# Fitting a nanobody to a helical face of FliS

How do you cover a protein surface where greasy side chains sit right beside charged ones? Burying a methionine or a leucine is usually favorable, but burying a carboxylate strips away its water, and something has to make up for that loss. This is the problem posed by our target, the flagellar protein FliS from Clostridiaceae. All the structures and binding outcomes here are computational predictions, and none has been measured at the bench.

Here is the target sequence: MESGNNIKNAEYIDKIDIVQKYIEKAWKSFILCEFDSGMKYFGNIMAGLDEIITCIANINNKLKLNININYMLEILQKLEKSITIKDYVYSADLLKYEIDPILRKWKELLA

And here is the starting nanobody: EVQLVESGGGLVQPGGSLTLSCAASGSISNILNMAWYRQAPGKKRELVAGIWGSGFTTYMDSVKGRFTISRDNAKNSVYLQMNSLRAEDTAVYYCAALHRPRDGEVVVYWGQGTLVTVSS

The two are predicted to dock like this:
């Protein structure tokens, strides 16, 4: 039982690690006003989050993981709005100081 | 409850094109994201492209510049235009929707899949 879940959880943790690396790169790019690079990394972040949220939503209720997906989605709505109006400073803040800590908590719950 | 129906798969030669369609029906309010996933034999299911409620689109690296996801809100449908197809694109393609029903729990709905074969 636990062995199969541990393999799946390690895979999800790896996906989160990749997104966190892109968050750091996007954050640096945005605060340095390197907006083309920042948007490239932002695209990678959103693709990774799409995959992570979809995978976790499939297993969260089944495995009783206590992962609060709705809270992440609230922050993502703010991020999408911020990017749409090209508020890159606020976007960087949301990525670094709101989304990244949520992902860190998710990794703890998956461990 | 959301139902997703894919169509448009088939056999195509390398370099060819296909358009996949996914129609959503049922309780479709509060769909947060729709996406295409694919699964090739012996491989894990992987995200290909997604489109968020704001219209923001995402793509895996290997399909960027070749695939385009789009949405028609009037038909509650998403499309995947696949150009410059390669043998490595051969897979069953699945439509997925992230849905938050009124009770607040996020649910993923999946279609049944449509086969894309890229072969000489």
């Amino acid at each position: 039982m636990e062995s199969g879940n541990n393999i799946k959880n390690a895979e999800y943790i790896d996906k989160i690690d990749i997104v966190q690396k892109y968050i750091e790169k996007a954050w640096k790019s945005f605060i340095l006003c390197e907006f083309d690079s920042g948007m490239k990394y932002f695209g990678n972040i959103m693709a990774g989050l799409d995959e992570i949220i979809t995978c976790i939503a499939n297993i969260n209720n089944k495995l009783k993981l206590n992962i609060n997906i709705n809270y992440m989605l609230e922050i993502l709505q703010k991020l999408e709005k911020s990017i749409t109006i090209k508020d890159y400073v606020y976007s960087a803040d949301l990525l670094k100081y709101e989304i990244d800590p949520i992902l860190r908590k998710w990794k703890e719950l998956l461990a | 409850e959301v139902q997703l129906v894919e169509s448009g798969g088939g056999l195509v030669q390398p370099g060819g094109s296909l358009t996949l369609s996914c129609a959503a029906s049922g309780s479709i309010s509060n769909i947060l994201n729709m996406a295409w996933y694919r699964q090739a034999p012996g491989k894990k299911r992987e995200l290909v492209a997604g489109i968020w409620g704001s219209g923001f689109t995402t793509y895996m690296d290997s399909v960027k510049g070749r695939f385009t996801i789009s949405r028609d809100n009037a038909k509650n449908s998403v499309y995947l235009q696949m150009n410059s197809l390669r043998a490595e694109d051969t897979a069953v393609y699945y439509c997925a929707a992230l849905h938050r029903p009124r009770d607040g729990e996020v649910v993923v709905y999946w279609g049944q899949g449509t086969l894309v074969t890229v072969s000489s």

Numbering runs sequentially along each chain and follows no antibody convention.

At the outset, the nanobody's CDR2 lies over target F42, M46, D50 and E80, with CDR1 alongside at D50 and L73. CDR3 reaches from target I53 and A57 across to I69 and N70, and the framework leans on the helix carrying target T54.

We compare each mutant with the template, meaning the best design so far. Substitutions are always in the nanobody.

## The polar contacts at target N70 and E80

We begin in CDR3 with R100H, which ranks worse than the starting template. The arginine rests against target N70, and the histidine keeps that contact while adding a hydrogen bond. The contacts don't explain the decline, so notice that an extra hydrogen bond need not make a better design.

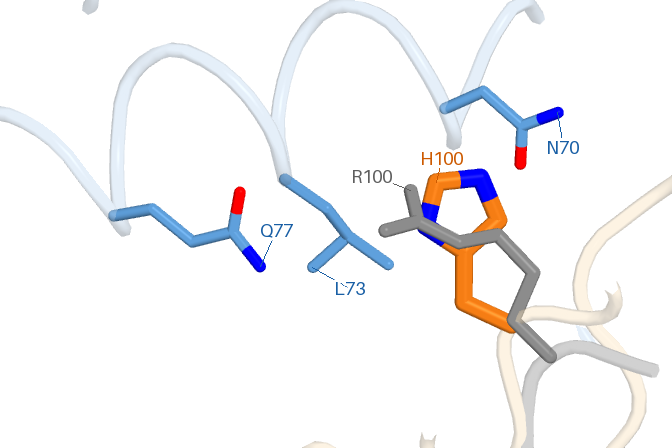
R100H near target N70, L73 and Q77, with the old side chain in gray, the new one in orange and target residues in blue. In every panel, a dashed line is a polar contact in that particular model; the text goes by what most predictions agree on, which may be fewer bonds.

Over in CDR2, S54H is predicted to diminish binding. The small serine sits against target E80 and hydrogen-bonds to it, whereas the histidine mutant cannot be placed reliably. A ring may simply be too bulky for this spot.

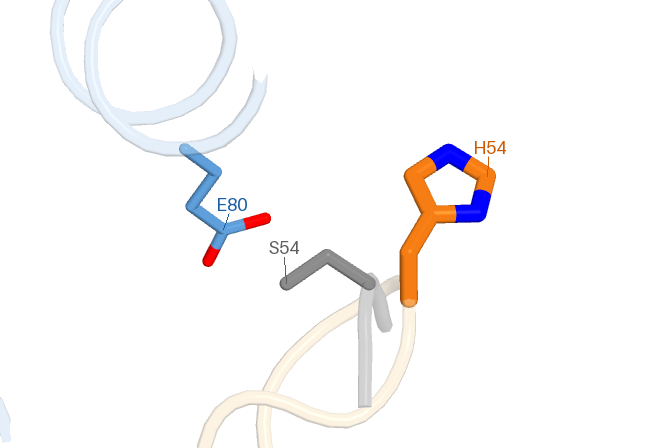
S54H beside target E80.

The pair S54R/E105L scores far below the template. It removes both the serine that bonds to target E80 and the CDR3 glutamate that bonds to target N61, and no dependable binding arrangement emerges. Arginine next to an acid sounds attractive, but size may matter more here, though either substitution could be responsible.

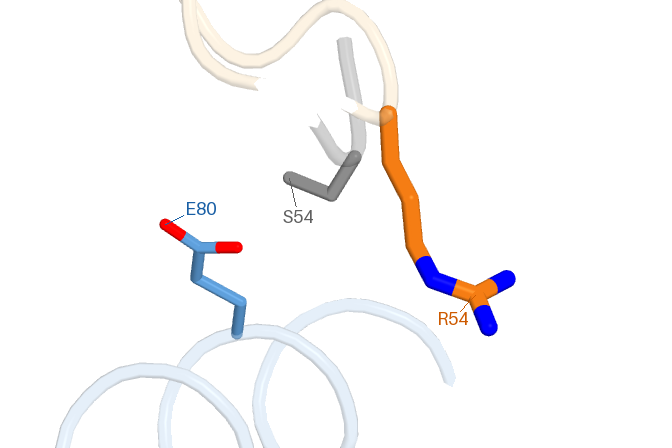
S54R near target E80, with the mutant laid onto the template's pose.

## CDR2 over target M46, D50 and E80

With W52S/G104T, we get a large predicted destabilization of the complex. The CDR2 tryptophan spans target M46, D50 and E80, while the CDR3 glycine only grazes target N70. The mutant's position is uncertain. Serine plausibly leaves a gap, and threonine may restrict a loop that relies on glycine's flexibility.

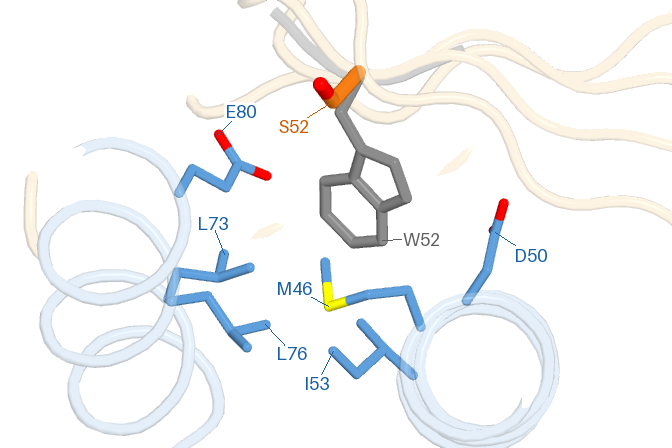
W52S among target M46, D50 and E80, with the mutant superimposed on the template's pose.

Now take W52R/H99Y, which is predicted to boost binding. Arginine gives up the tryptophan's packing against target M46 and D50 but forms a salt bridge with E80, and binder F56 now reaches E80 too. The tyrosine in CDR3, like the histidine before it, makes no lasting contact.

There are costs: binder L32 loses its packing against target L73, and binder N33 and L47 lose their hydrogen bond and packing, respectively, with target D50. Presumably, giving an acid a positive partner outweighs them. This mutant becomes the template.

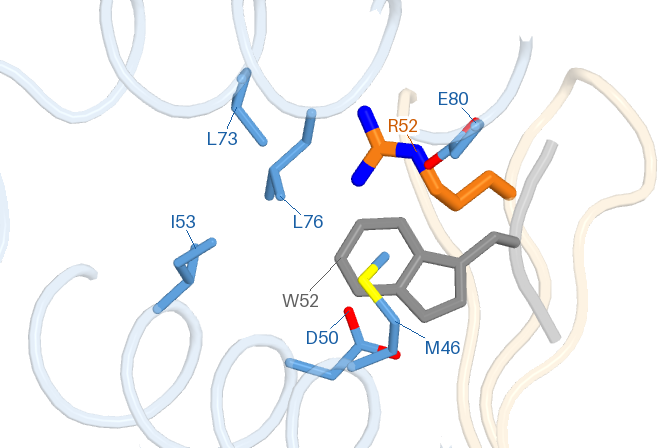
W52R surrounded by target M46, D50, L76 and E80.

From there, R52W/E105P ranks far worse. It takes away the salt bridge to target E80 and puts proline where the glutamate touches target N61. We have no trustworthy picture of the new contacts, but both the lost charge pair and a stiffened CDR3 backbone could contribute.

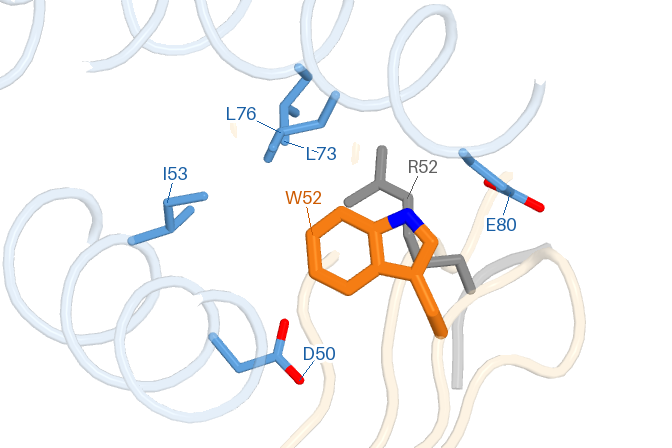
R52W near target D50, L76 and E80.

## CDR3 along target A57 to N61

Combining S54R/V108Y is predicted to diminish binding sharply. In this template, binder S54 only brushes target E80, while V108 in CDR3 nestles against target T54, A57 and N58. The mutant finds no convincing fit. Tyrosine may overfill the valine's space, although S54R has already appeared in another poor pair.

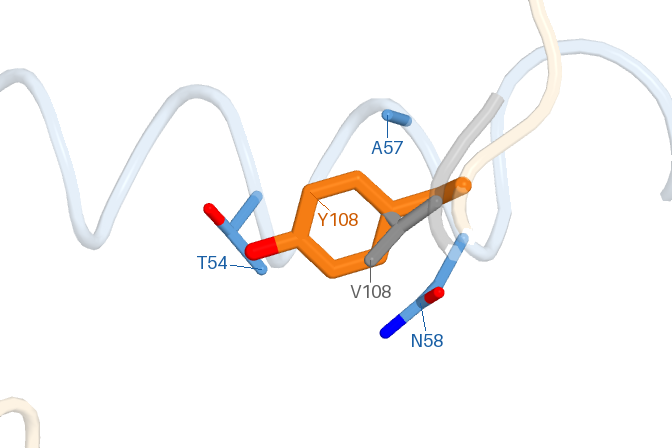
V108Y against target T54, A57 and N58, with the mutant laid onto the template's pose.

G50A/E105Q comes out about level with the template. In CDR2, alanine turns a glancing contact with target D50 into real packing. In CDR3, glutamine trades contact with target N61 for a hydrogen bond to N60. These effects may be small or may cancel, and neither substitution is kept.

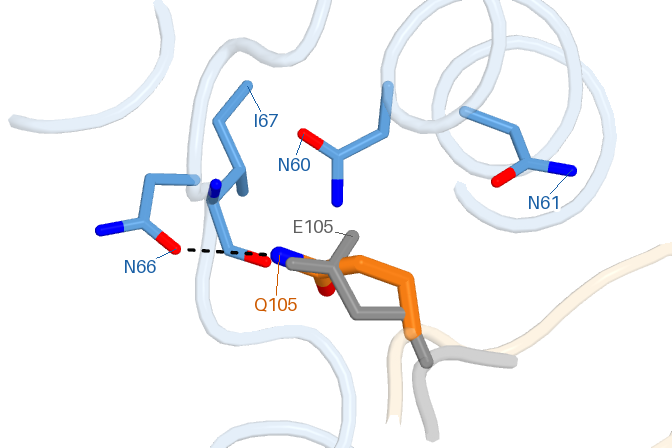
E105Q near target N60, N61, N66 and I67.

On its own, E105D leaves predicted binding essentially unchanged. Aspartate carries the same charge on a shorter side chain and still lies against target N61. Exact reach seems to matter little here, and the template keeps its glutamate.

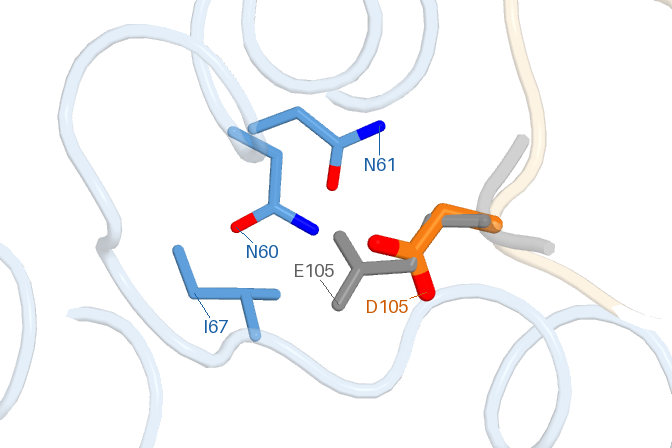
E105D beside target N60, N61 and I67.

For L32M/E105L, the ranking is far worse. The CDR1 leucine hardly reaches target L73, the glutamate rests on target N61, and the mutant cannot be positioned with confidence. Both mutants containing E105L fare badly, which suggests that leucine suits those polar surroundings poorly, but we never see it alone.

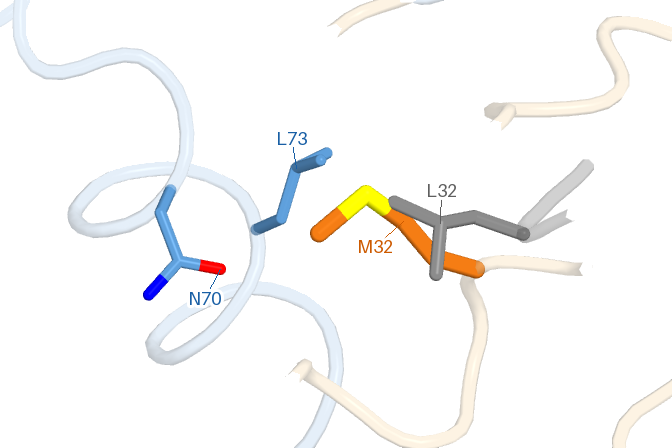
L32M near target N70 and L73.

## The patch around target M46 and D50

Back in CDR2, T58D is predicted to destabilize the complex severely. Threonine serves both sides of this mixed surface, lying against target M46 and A47 while hydrogen-bonding to D50. The mutant's contacts are unresolved, but aspartate would put a negative charge beside that acid, so repulsion is a likely cause.

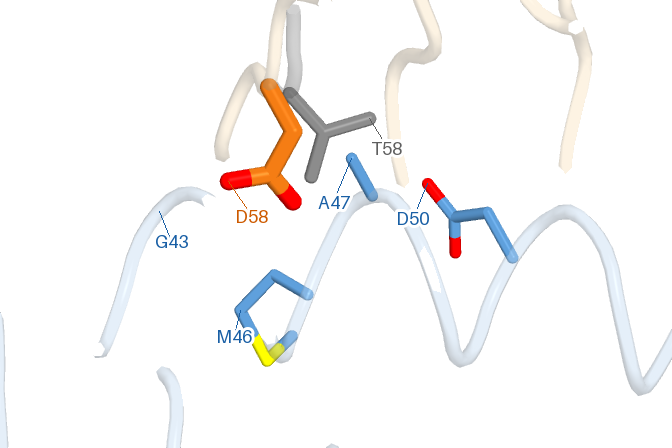
T58D near target M46, A47 and D50, with the mutant overlaid on the template's pose.

The single substitution R52W scores below the template. Tryptophan again covers target M46, D50 and E80, and the earlier contacts of binder L32, N33 and L47 return. Target E80, however, loses its salt bridge and its contact with binder F56. Because binder Y99 stays put, this comparison isolates position 52: arginine is favored over tryptophan, apparently because charge pairing is worth more than the broader packing.

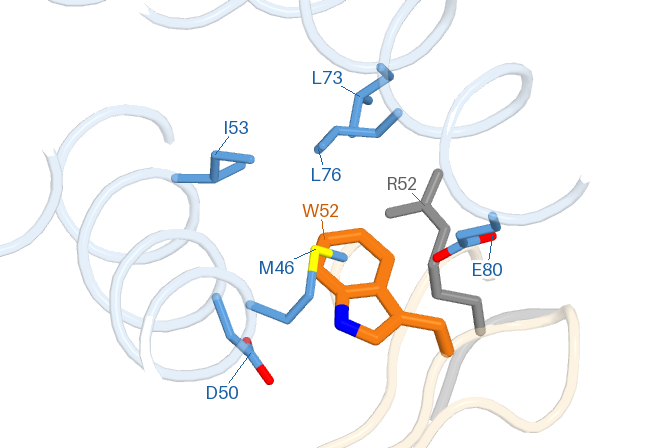
R52W among target M46, D50, L73 and E80.

Next comes F56V/R100L, with a steep drop in predicted binding. The CDR2 phenylalanine stretches across target F42, M46 and E80, and the CDR3 arginine now hydrogen-bonds to target N70. No reliable placement emerges for the mutant. Valine is probably too short to cover that patch, and a leucine side chain cannot hydrogen-bond, but we can't divide the blame.

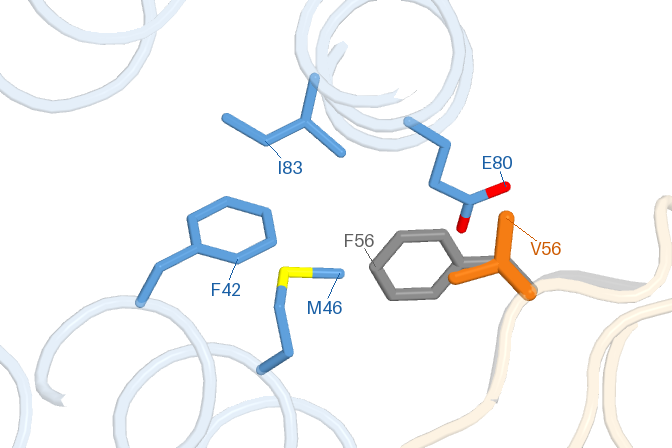
F56V by target F42, M46, E80 and I83, with the mutant laid onto the template's pose.

N33M/T57K is predicted to stabilize the complex. The CDR1 asparagine only skims target D50 in this template, whereas methionine packs against it, as binder T58 now does too. Position 57 in CDR2 has no persistent contact before or after. Methionine may fill spare room, and lysine may complement the acidic surface from a distance. We can't separate those effects, and both substitutions enter the template.

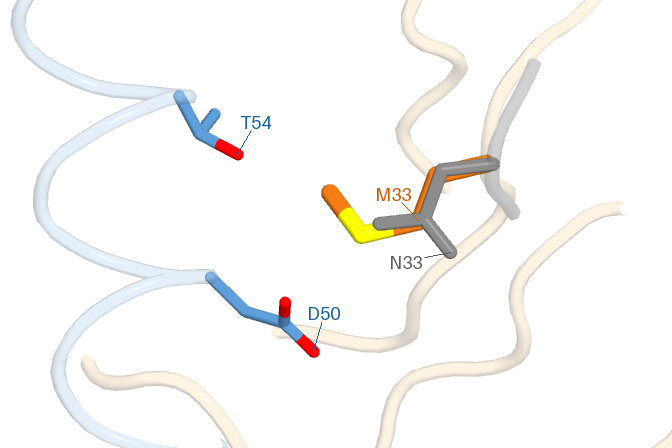
N33M next to target D50 and T54.

With G50R, the design ranks far worse. The CDR2 glycine just meets target D50, and the arginine mutant has no well-defined binding position. Since alanine was tolerated here as part of a pair, the likely trouble is size. An opposite charge helps little if there is no room for it.

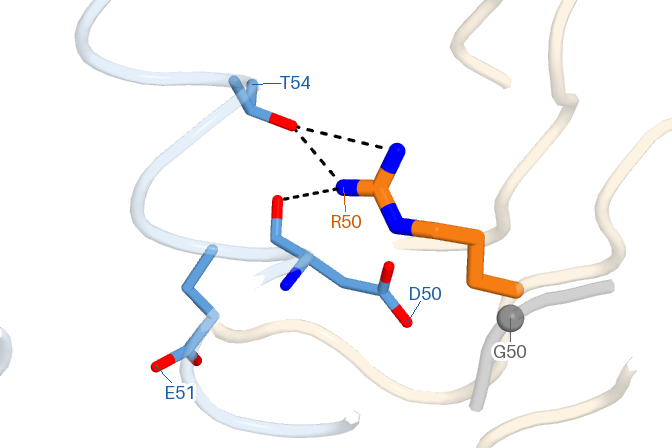
G50R near target D50, E51 and T54.

## CDR3 away from the target surface

P101D scores above the template. Neither proline nor aspartate makes sustained contact with FliS, so the contacts offer no explanation. Replacing proline might let CDR3 settle differently, but that is conjecture. We carry the aspartate forward into the new template.

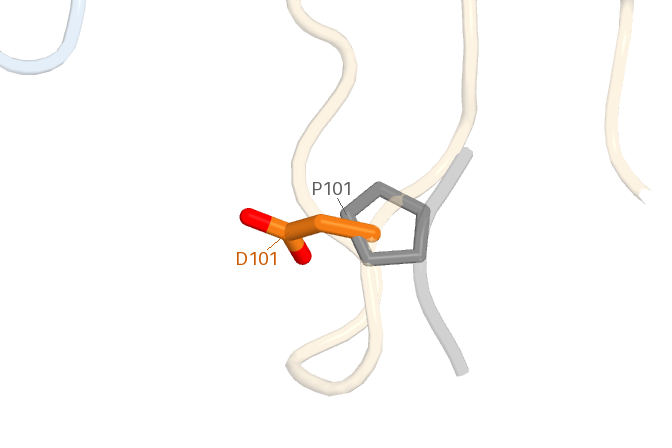
P101D, with no target residue close enough to be drawn.

## The loops facing target D50, L73 and E80

R52F/R102S is predicted to diminish binding greatly. By now, binder R52 forms salt bridges with both target D50 and E80. Phenylalanine replaces these with packing against target M46, D50 and E80, and binder L47 regains contact with D50. Position 102 in CDR3 has no steady partner either way. Covering the acids without pairing their charges probably hurts, as with tryptophan, though losing binder R102 may contribute.

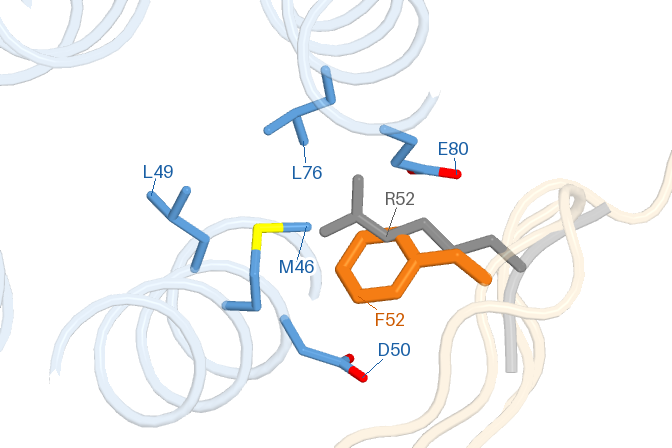
R52F among target M46, L49, D50, L76 and E80.

The aromatic pair L32W/T58F ranks worse. Where the CDR1 leucine scarcely meets target L73, tryptophan lies across L73, L76 and Q77, and binder R100 also reaches L73. Phenylalanine sits against target A47 and D50 but lacks the threonine's contact with M46 and hydrogen bond to D50. The backbone of binder G104 also loses its bond to target N70. The added packing seems not to repay these losses, and the template stands.

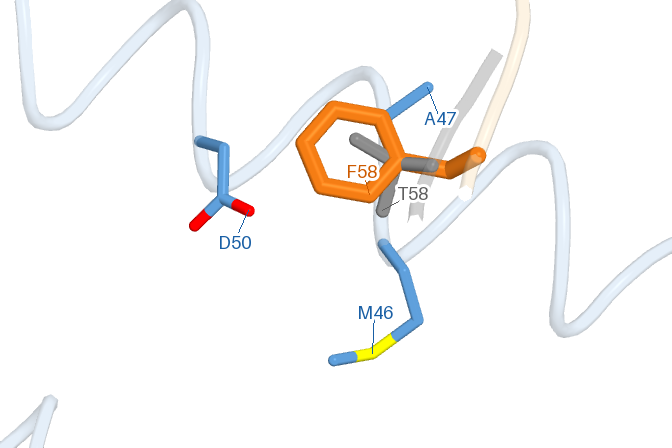
T58F against target M46, A47 and D50.

## The whole interface

The best design overall carries N33M/W52R/T57K/H99Y/P101D. It ranks far better than the starting nanobody, and its interface is predicted with confidence.

Here is its sequence: EVQLVESGGGLVQPGGSLTLSCAASGSISNILMMAWYRQAPGKKRELVAGIRGSGFKTYMDSVKGRFTISRDNAKNSVYLQMNSLRAEDTAVYYCAALYRDRDGEVVVYWGQGTLVTVSS

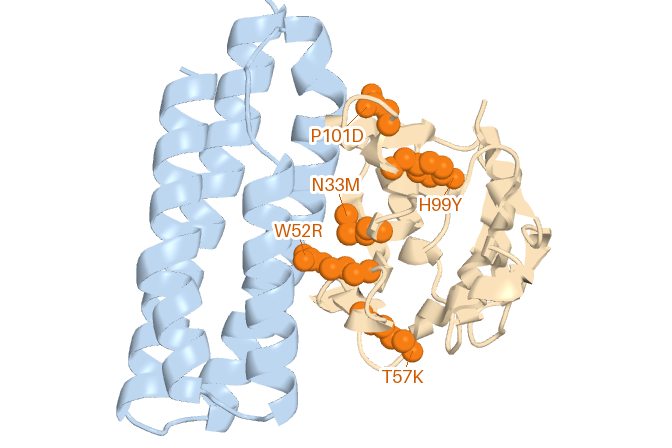
The whole final complex, with the target in pale blue, the nanobody in pale orange and the side chains that differ from the start as orange spheres.

So what does this target want from a binder? The predictions favor polar partners for its acids, with nonpolar packing close by. The clearest preference is for arginine at binder position 52, bridging target D50 and E80. Compact hydroxyl side chains support it, with binder S54 bonding to target E80 and binder T58 to target D50. The best design also keeps aromatic F56 over target F42 and M46 and places M33 against target D50, although neither is tested alone.

Along CDR3, the favored design has R100 and the G104 backbone bonding to target N70, compact valines at 106 and 108, and a polar residue at 105. Aspartate is preferred to proline at 101, even without a steady contact. The framework contributes through residues that are never varied, including Y37 and W110 on target T54, L47 on target A47 and E51, and K44 paired with target E11.

The predictions disfavor an acid at binder position 58, bulky side chains at 50 and 54, and an aromatic ring in place of R52. With less certainty, since they appear only in pairs, they also argue against leucine or proline at 105 and tyrosine at 108. On this face of FliS, they favor positive charge where it has room to reach the acids, and snug packing that leaves those acids with their polar partners.